Mutating a nanobody against an Arthrobacter NTF2 family protein

The target is a nuclear transport factor 2 family protein from Arthrobacter, possibly just one domain of it. The site takes in its N-terminal tail, neighbouring helices and a stretch of strand.

Target sequence: MIVRPSPAVVVSAYWAARERGDETAARELLAEDLEWTVVGRHAAVVGTYRGPDQFFNQLVAGNAAVFQPGTAQSRILGIFEDAQQNTVVTHTRKTARTRTGLHFDNEIVTIMTIAHGRIRICREFMDLAEVNRTFGANPPLDPTATGSPAAPVPERKTT

Starting nanobody: QVQLQESGGGLVQAGGSLRLSCAAAGRTDRIFKVGWFRQAPGKEREFVGTMYVVDGRTYYADSVKGRFIISRDNAKNTVYLQMNSLKPEDTAVYYCAAQVYYTSNPEDYDYWGQGTQVTVSS

A model of the two together, with the target as the first chain:
């Protein structure tokens, strides 16, 4: 069809692959040098996941450990593109039932940079109070912290 | 935007084969997926199969799985529907359609071709 799909088409293909459970297809749409950051502080899931393996084996698998299988759903509320800057913003609503019987419900914004037909950078913004309510206790606030953690807290599951 | 034109329809005997073409023009860089649909007289339009443009993955309705194959030629901006082991119940007007924006609704196609008649005689 087209030699060079627009950034929004790449992101659309990624979300479609995730929705149908096709991890192989989803992995092919992530750059090998992917940088996926869950932005924030004081929650088990925040930090930067580098490369598709770390992203799937830590962040995605961490979510699967919290949620009852088959209950996680992501609904696309909007996809917005700046093709000149190879940037796509997605607005989604994610719902799931946790294995402890709680209802997870979060509106999430991602800002994605596309390079060479693949997602290279993603910054993910969500309600971390909802994460902490459904995933477990918050760690104490660290008054010396000056920015977002670069990696997940080692003693907690990711989102 | 995107223009679609089907071709390759015609009359064929049961058990035969036919290949339809869907030529795309315009902003083809915005096409996320291409779908094939069909409509027999007096019936609702039904899904036949789809191809995701980025990776070429295909999915089919149960009624045609194993008999119909979607393929493409990127140099010609064309998607094909190879129809094998045709039956009289495959008789319909066949449409291609393109979606330029992902949604969770599989029937949200933005651009449609004019259709091509396929008639399968017994």
């Amino acid at each position: 069809m087209i030699v060079r799909p627009s950034p929004a088409v790449v992101v659309s293909a990624y979300w479609a692959a995730r929705e149908r459970g096709d991890e192989t297809a989803a992995r092919e749409l992530l750059a090998e040098d992917l940088e996926w950051t869950v932005v924030g502080r004081h929650a088990a899931v925040v930090g930067t996941y580098r490369g598709p393996d770390q992203f799937f084996n830590q962040l995605v698998a961490g979510n699967a450990a919290v949620f009852q299988p088959g209950t996680a759903q992501s609904r696309i509320l909007g996809i917005f593109e700046d093709a000149q800057q190879n940037t796509v913003v997605t607005h989604t609503r994610k719902t799931a039932r946790t294995r402890t019987g709680l209802h997870f419900d979060n509106e999430i914004v991602t800002i994605m940079t596309i390079a060479h037909g693949r997602i290279r950078i993603c910054r993910e913004f969500m309600d971390l109070a909802e994460v902490n309510r459904t995933f477990g206790a918050n760690p104490p606030l660290d008054p010396t912290a000056t920015g977002s953690p670069a990696a997940p807290v080692p003693e907690r599951k990711t989102t | 935007q995107v223009q679609l034109q089907e071709s390759g329809g015609g009359l064929v005997q049961a058990g035969g084969s036919l290949r339809l073409s869907c030529a795309a023009a315009g902003r083809t860089d915005r096409i996320f997926k291409v779908g094939w649909f069909r409509q027999a007289p007096g019936k609702e339009r039904e899904f036949v199969g789809t191809m995701y443009v980025v990776d070429g993955r295909t999915y089919y309705a149960d009624s045609v799985k194993g008999r119909f194959i979607i393929s493409r030629d990127n140099a010609k901006n064309t998607v094909y529907l190879q129809m094998n082991s045709l039956k009289p119940e495959d008789t319909a007007v066949y449409y291609c359609a393109a979606q330029v924006y992902y949604t969770s609704n599989p029937e949200d196609y933005d651009y449609w071709g004019q259709g091509t008649q396929v008639t399968v005689s017994s």

Numbering runs sequentially along each chain, not by an antibody scheme, and CDR1, CDR2 and CDR3 are the nanobody's binding loops. All structures and outcomes here are computed, and none is measured. Each mutant is made from the best design so far and compared with it.

Mutant 1 changes Asp29 to Tyr, Arg57 to Gln and Tyr101 to Leu. Asp29 (CDR1) shares a backbone hydrogen bond with target Ser6, Arg57 (CDR2) forms salt bridges with target Asp22 and Glu28, and Tyr101 (CDR3) rests on target Ile79. How do these mutations alter recognition?

Result: Predicted recognition worsens greatly, and no reliable binding arrangement emerges. Neutral Gln cannot form salt bridges, a plausible cost, but any of the mutations could be responsible. The starting design stays.

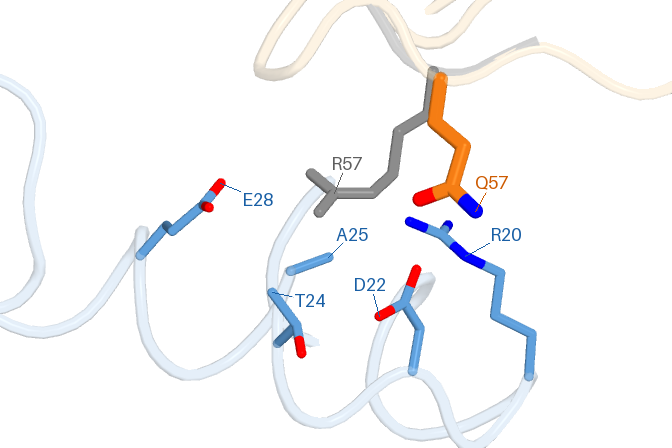
Arg57 to Gln, superposed on the earlier pose near target Arg20, Asp22 and Glu28, with the old side chain gray, the new one orange and target residues blue. Throughout, dashed lines are the polar contacts of just the one model drawn; a bond that most other predictions lack is treated as absent in the text.

Mutant 2 changes Phe32 to Trp in CDR1, where Phe lies against Ser12, Ala13 and Ala16 of a target helix. A colleague expects poorer binding. Do the predictions agree?

Result: Yes, predicted binding is far poorer, with no dependable pose. The larger indole ring probably cannot fit so close to the helix. Phe stays.

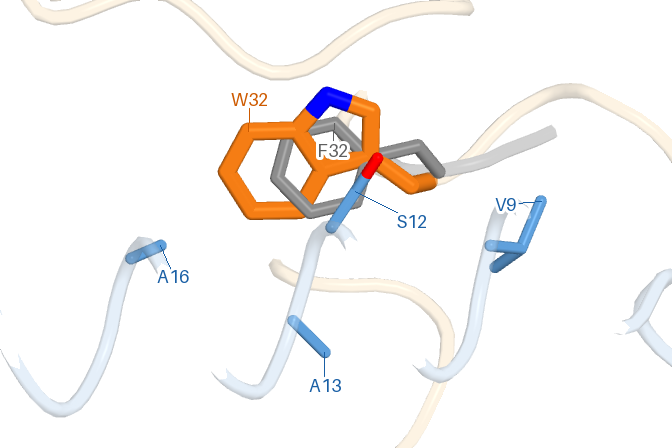
Phe32 to Trp beside target Val9, Ser12, Ala13 and Ala16.

Mutant 3 changes Val53 to Ile and Tyr59 to Ile in CDR2, and Tyr102 to Gln in CDR3. Val53 touches target Met1, while Tyr59 leans on target Arg20 and hydrogen-bonds to it. Tyr102 contacts target Ser12, Trp15, Ala16 and Ile76, with hydrogen bonds to Ser12 and Glu19. Does this set reduce binding?

Result: Yes, predicted binding drops sharply and the nanobody's placement becomes uncertain. Losing two aromatic rings may be the cause, though the effects cannot be separated. The set is discarded.

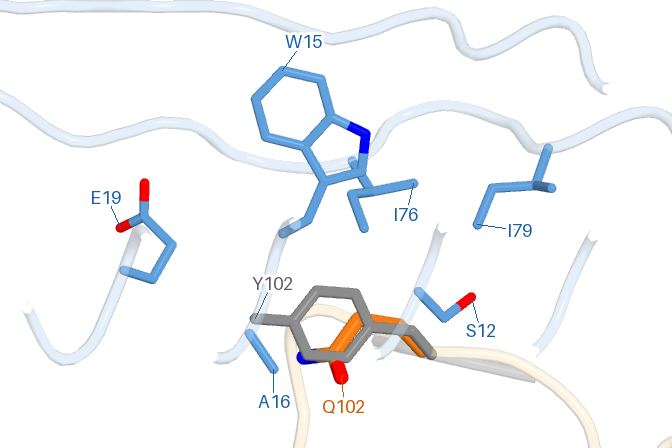
Tyr102 to Gln near target Ser12, Trp15, Ala16, Glu19 and Ile76.

Mutant 4 changes Arg30 to Pro in CDR1, where Arg only grazes target Ser6 and Val9. True or false: this makes a weaker binder.

Result: True, it is predicted to be much weaker, and the complex cannot be modelled with confidence. Such light contacts hardly explain the loss. Proline restricts the backbone and may distort the loop beside binder Asp29. Arg stays.

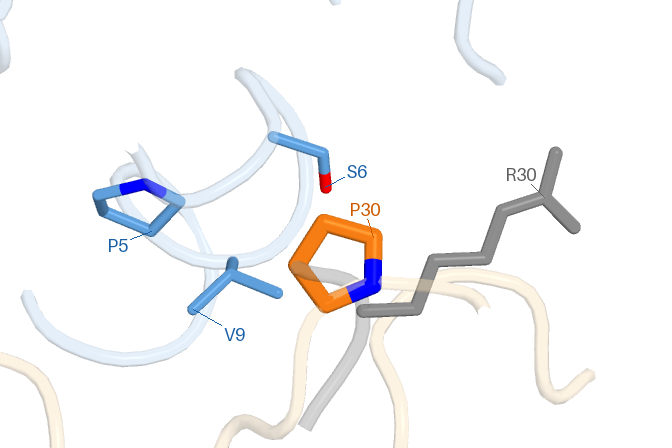
Arg30 to Pro, superposed on the earlier pose near target Pro5, Ser6 and Val9.

Mutant 5 changes Phe32 to Leu, Tyr101 to His and Tyr102 to Phe. Phe32 covers target Ser12, Ala13 and Ala16, Tyr101 touches target Ile79, and Tyr102 reaches across target Ser12, Trp15, Ala16, Glu19 and Ile76. What is the verdict?

Result: The set is predicted to be strongly beneficial and becomes the best design so far. Leu32 keeps target Ser12 and Ala13, His101 meets target Ala8, and Phe102 has no consistent partner. A smaller residue at 32 and the loss of the hydroxyl at 102 may let the loops settle differently, but the contacts do not explain the gain, and no single mutation can claim it.

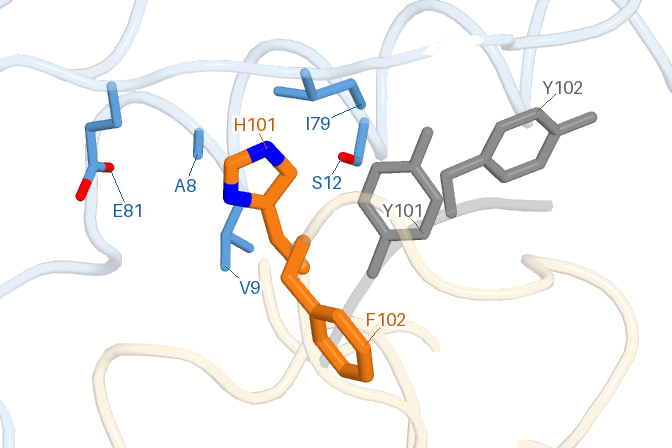
Tyr102 to Phe and Tyr101 to His, with the binders superposed near target Ala8, Val9, Ser12 and Ile79.

Mutant 6 changes Tyr52 to Gln in CDR2, and His101 to Ile and Thr103 to Ile in CDR3. Tyr52 lies against target Ala16 and Arg20, His101 touches target Ala8, and Thr103 makes no lasting contact. Does binding rise?

Result: No, predicted binding falls steeply, leaving no trustworthy pose. Removing the flat rings at 52 and 101 could cost packing, although Ile103 may also contribute. None of these mutations is kept.

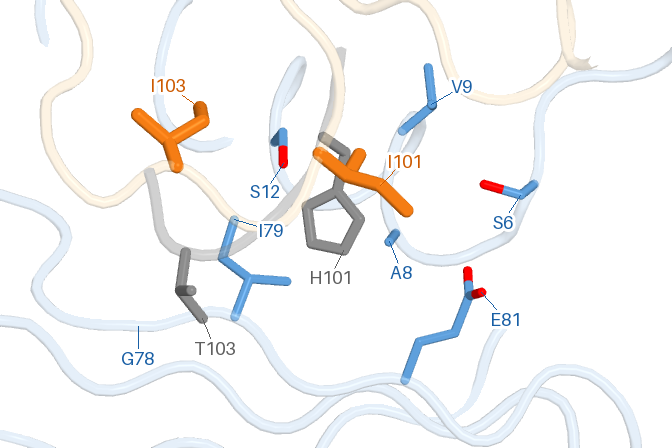
His101 to Ile and Thr103 to Ile near target Ala8, Val9, Ser12 and Ile79.

Mutant 7 changes Asp29 to Leu, at the backbone hydrogen bond with target Ser6. How does recognition change?

Result: Predicted recognition is far worse, and the nanobody finds no clear position. Leu has the same backbone groups, so the side chain evidently matters too. Small, acidic Asp may hold the loop in the shape that bond needs, and it stays.

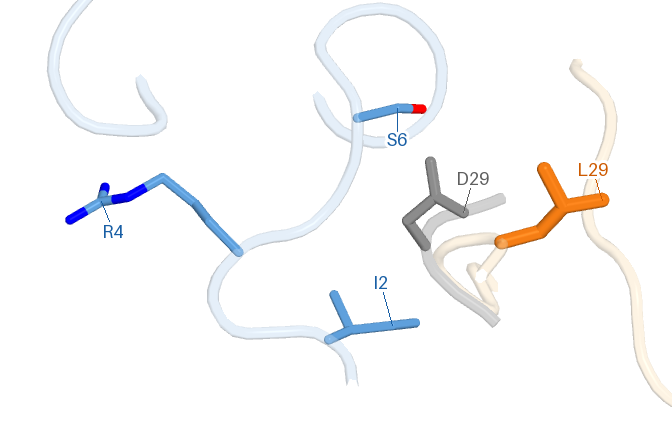
Asp29 to Leu, superposed on the earlier pose near target Ile2, Arg4 and Ser6.

Mutant 8 changes Asp29 to Arg, Leu32 to Gln and Tyr52 to Leu. The old residues meet target Ser6, Ser12 and Ala13, and Ala16 and Arg20, respectively. Would a colleague who expects poorer binding have the predictions on their side?

Result: Yes, modelled binding is much poorer, with no convincing arrangement. Charge reversal at 29, a polar group at 32 and the lost ring at 52 are all candidates. The mutant is dropped.

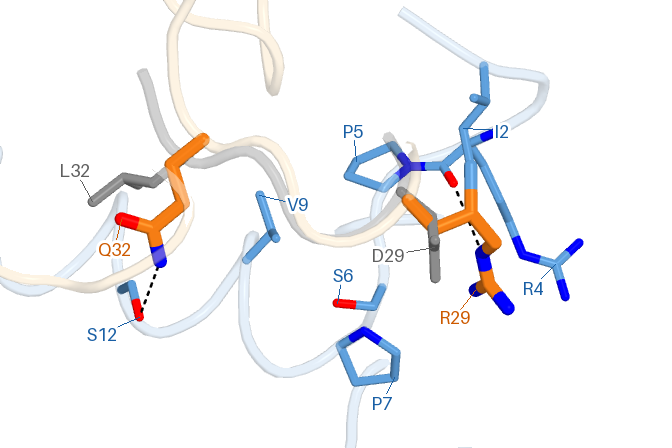
Asp29 to Arg and Leu32 to Gln near target Arg4, Ser6, Val9 and Ser12.

Mutant 9 changes His101 to Tyr, restoring the starting residue where His touches target Ala8. Does this reduce binding?

Result: No, predicted binding increases, and Tyr is carried forward. It lies against target Ala8 and Val9, its backbone hydrogen-bonds to target Ser12, and binder Phe102 gains contact with target Leu77 and Gly78. The larger ring probably seats CDR3 better between helix and strand. Since only Leu32 and Phe102 now differ from the start, that pair improves the prediction without His101.

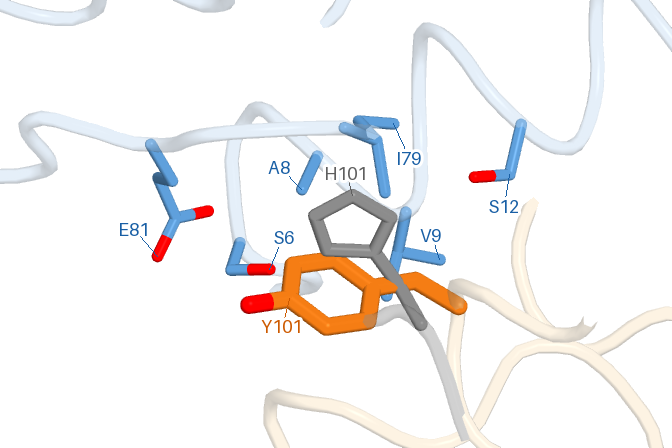
His101 to Tyr near target Ala8, Val9, Ser12 and Ile79.

Mutant 10 changes Val100 to Lys in CDR3, where Val has no regular contact with the target. True or false: this makes a weaker binder.

Result: False, the predicted binder is stronger, and Lys is kept. It has no regular target contact either, so the contacts offer no explanation. An effect on loop shape or surface charge is possible.

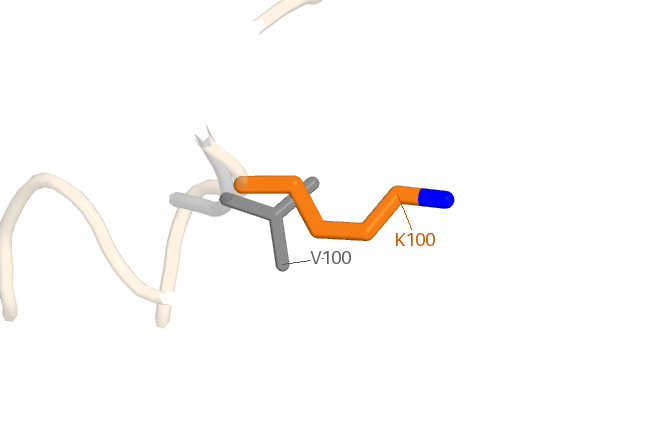
Val100 to Lys, with no target residue close enough to be drawn.

Mutant 11 changes Tyr59 to Asn, where Tyr both lies against target Arg20 and hydrogen-bonds to it. What is the verdict?

Result: The mutation is predicted to be highly detrimental, and the pose becomes unreliable. Asn can hydrogen-bond, but it probably lacks the reach and flat face that suit an arginine partner. Tyr stays.

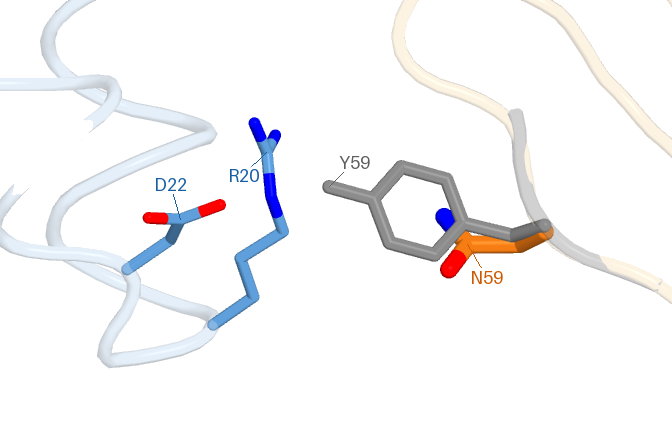
Tyr59 to Asn, superposed on the earlier pose near target Arg20 and Asp22.

Mutant 12 changes Tyr101 to Lys. Tyr now contacts target Ala8, Val9 and Ile79, with its backbone bonded to target Ser12. Does binding rise?

Result: No, predicted binding falls a long way, with no well-defined complex. A flexible, charged chain seems a poor substitute for a broad ring on this nonpolar patch. Tyr stays.

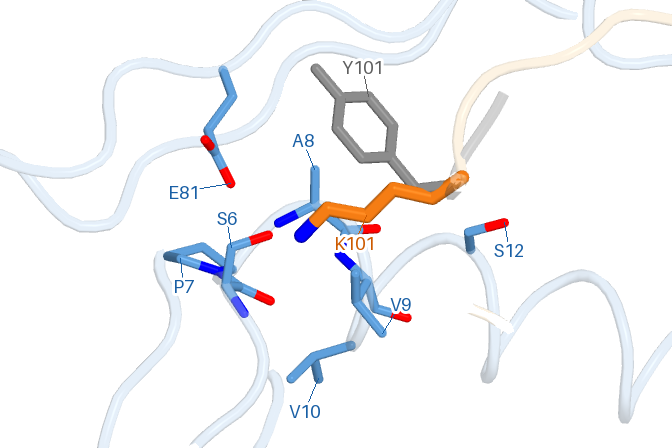
Tyr101 to Lys, superposed on the earlier pose near target Ala8, Val9 and Ser12.

Mutant 13 changes Val54 to Met in CDR2, where Val sits against target Ala13 and Leu29. How is recognition affected?

Result: Predicted recognition worsens greatly. Met touches target Pro5, Val9, Val10 and Ala13 but leaves Leu29. Elsewhere, binder Asp29 loses a hydrogen bond to target Ser6, and binder Asn77 loses its packing against target Met1. The longer side chain may nudge the nanobody out of register with the tail, so a wider local reach brings no benefit. Val stays.

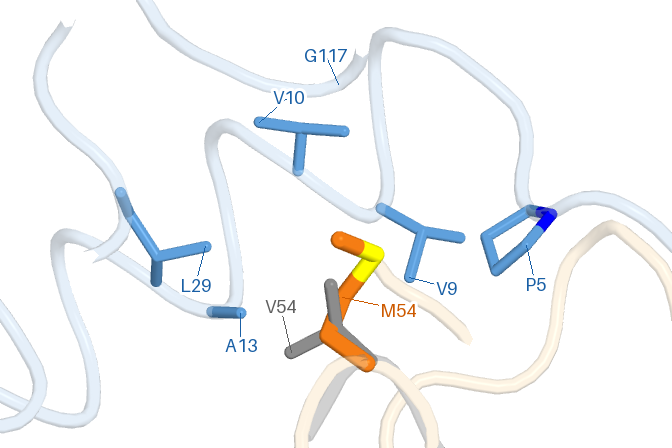
Val54 to Met among target Pro5, Val9, Val10, Ala13 and Leu29.

Mutant 14 changes Arg57 to Val. Arg pairs with target Asp22 and Glu28 and touches Ala25, while lying near the like charge of target Arg20. A colleague expects poorer binding. Is that borne out?

Result: Yes, computed binding is far poorer. Val only brushes target Arg20, Asp22 and Ala25, and the salt bridges are gone. They appear to be worth more than any relief from repulsion. Arg stays.

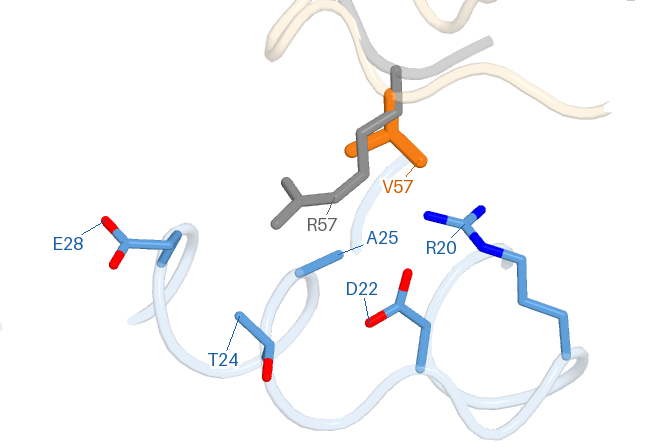
Arg57 to Val near target Arg20, Asp22, Ala25 and Glu28.

Mutant 15 changes Leu32 to Ser, where Leu nestles against target Ser12 and Ala13. Does this reduce binding?

Result: Yes, predicted binding is greatly reduced, and Leu stays. Ser makes only glancing contact with target Val9 and Ser12. Taken with the Trp mutant, this suggests that the position needs a nonpolar side chain of moderate size.

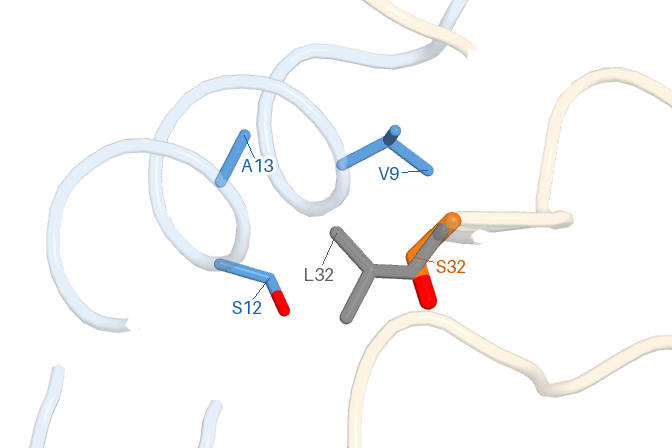
Leu32 to Ser beside target Val9, Ser12 and Ala13.

The best design overall is mutant 10, which carries Phe32 to Leu, Val100 to Lys and Tyr102 to Phe. Its predicted binding is far better than that of the start, and its interface is modelled with confidence.

Final nanobody: QVQLQESGGGLVQAGGSLRLSCAAAGRTDRILKVGWFRQAPGKEREFVGTMYVVDGRTYYADSVKGRFIISRDNAKNTVYLQMNSLKPEDTAVYYCAAQKYFTSNPEDYDYWGQGTQVTVSS

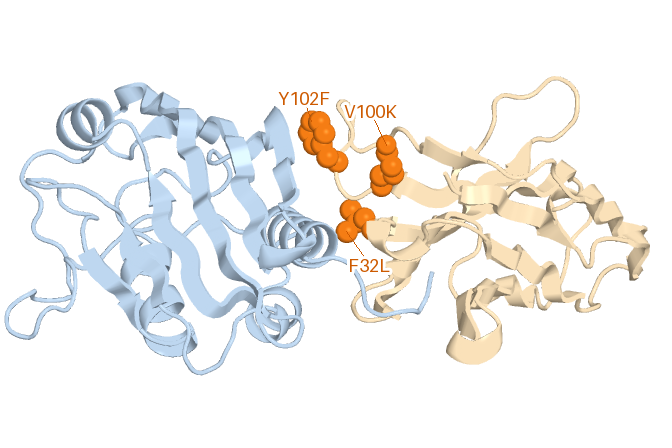
The final complex, with the target pale blue, the binder pale orange and side chains that differ from the start as orange spheres.

Against this target, the predictions favor close nonpolar packing on the first helix, using Leu at binder position 32, compact Val at 54 and Tyr at 101. They favor Phe102, which lies along target Ile76 to Ile79, though it was only tested together with Leu32. Lys100 helps without an evident contact.

On the charged side of the site, they favor Arg57 for target Asp22 and Glu28, and Tyr59 for target Arg20. Tyr52 also meets that arginine, but was never changed alone. The target's tail is held by binder Asp29 at Ser6, and by binder residues including Ala24, Asn77 and Val79 around Met1.

The predictions disfavor very large or small polar side chains at binder position 32, a longer one at 54, Lys at 101, and losing the charge at 57 or the ring at 59. They also argue against replacing Asp29 or putting proline next to it.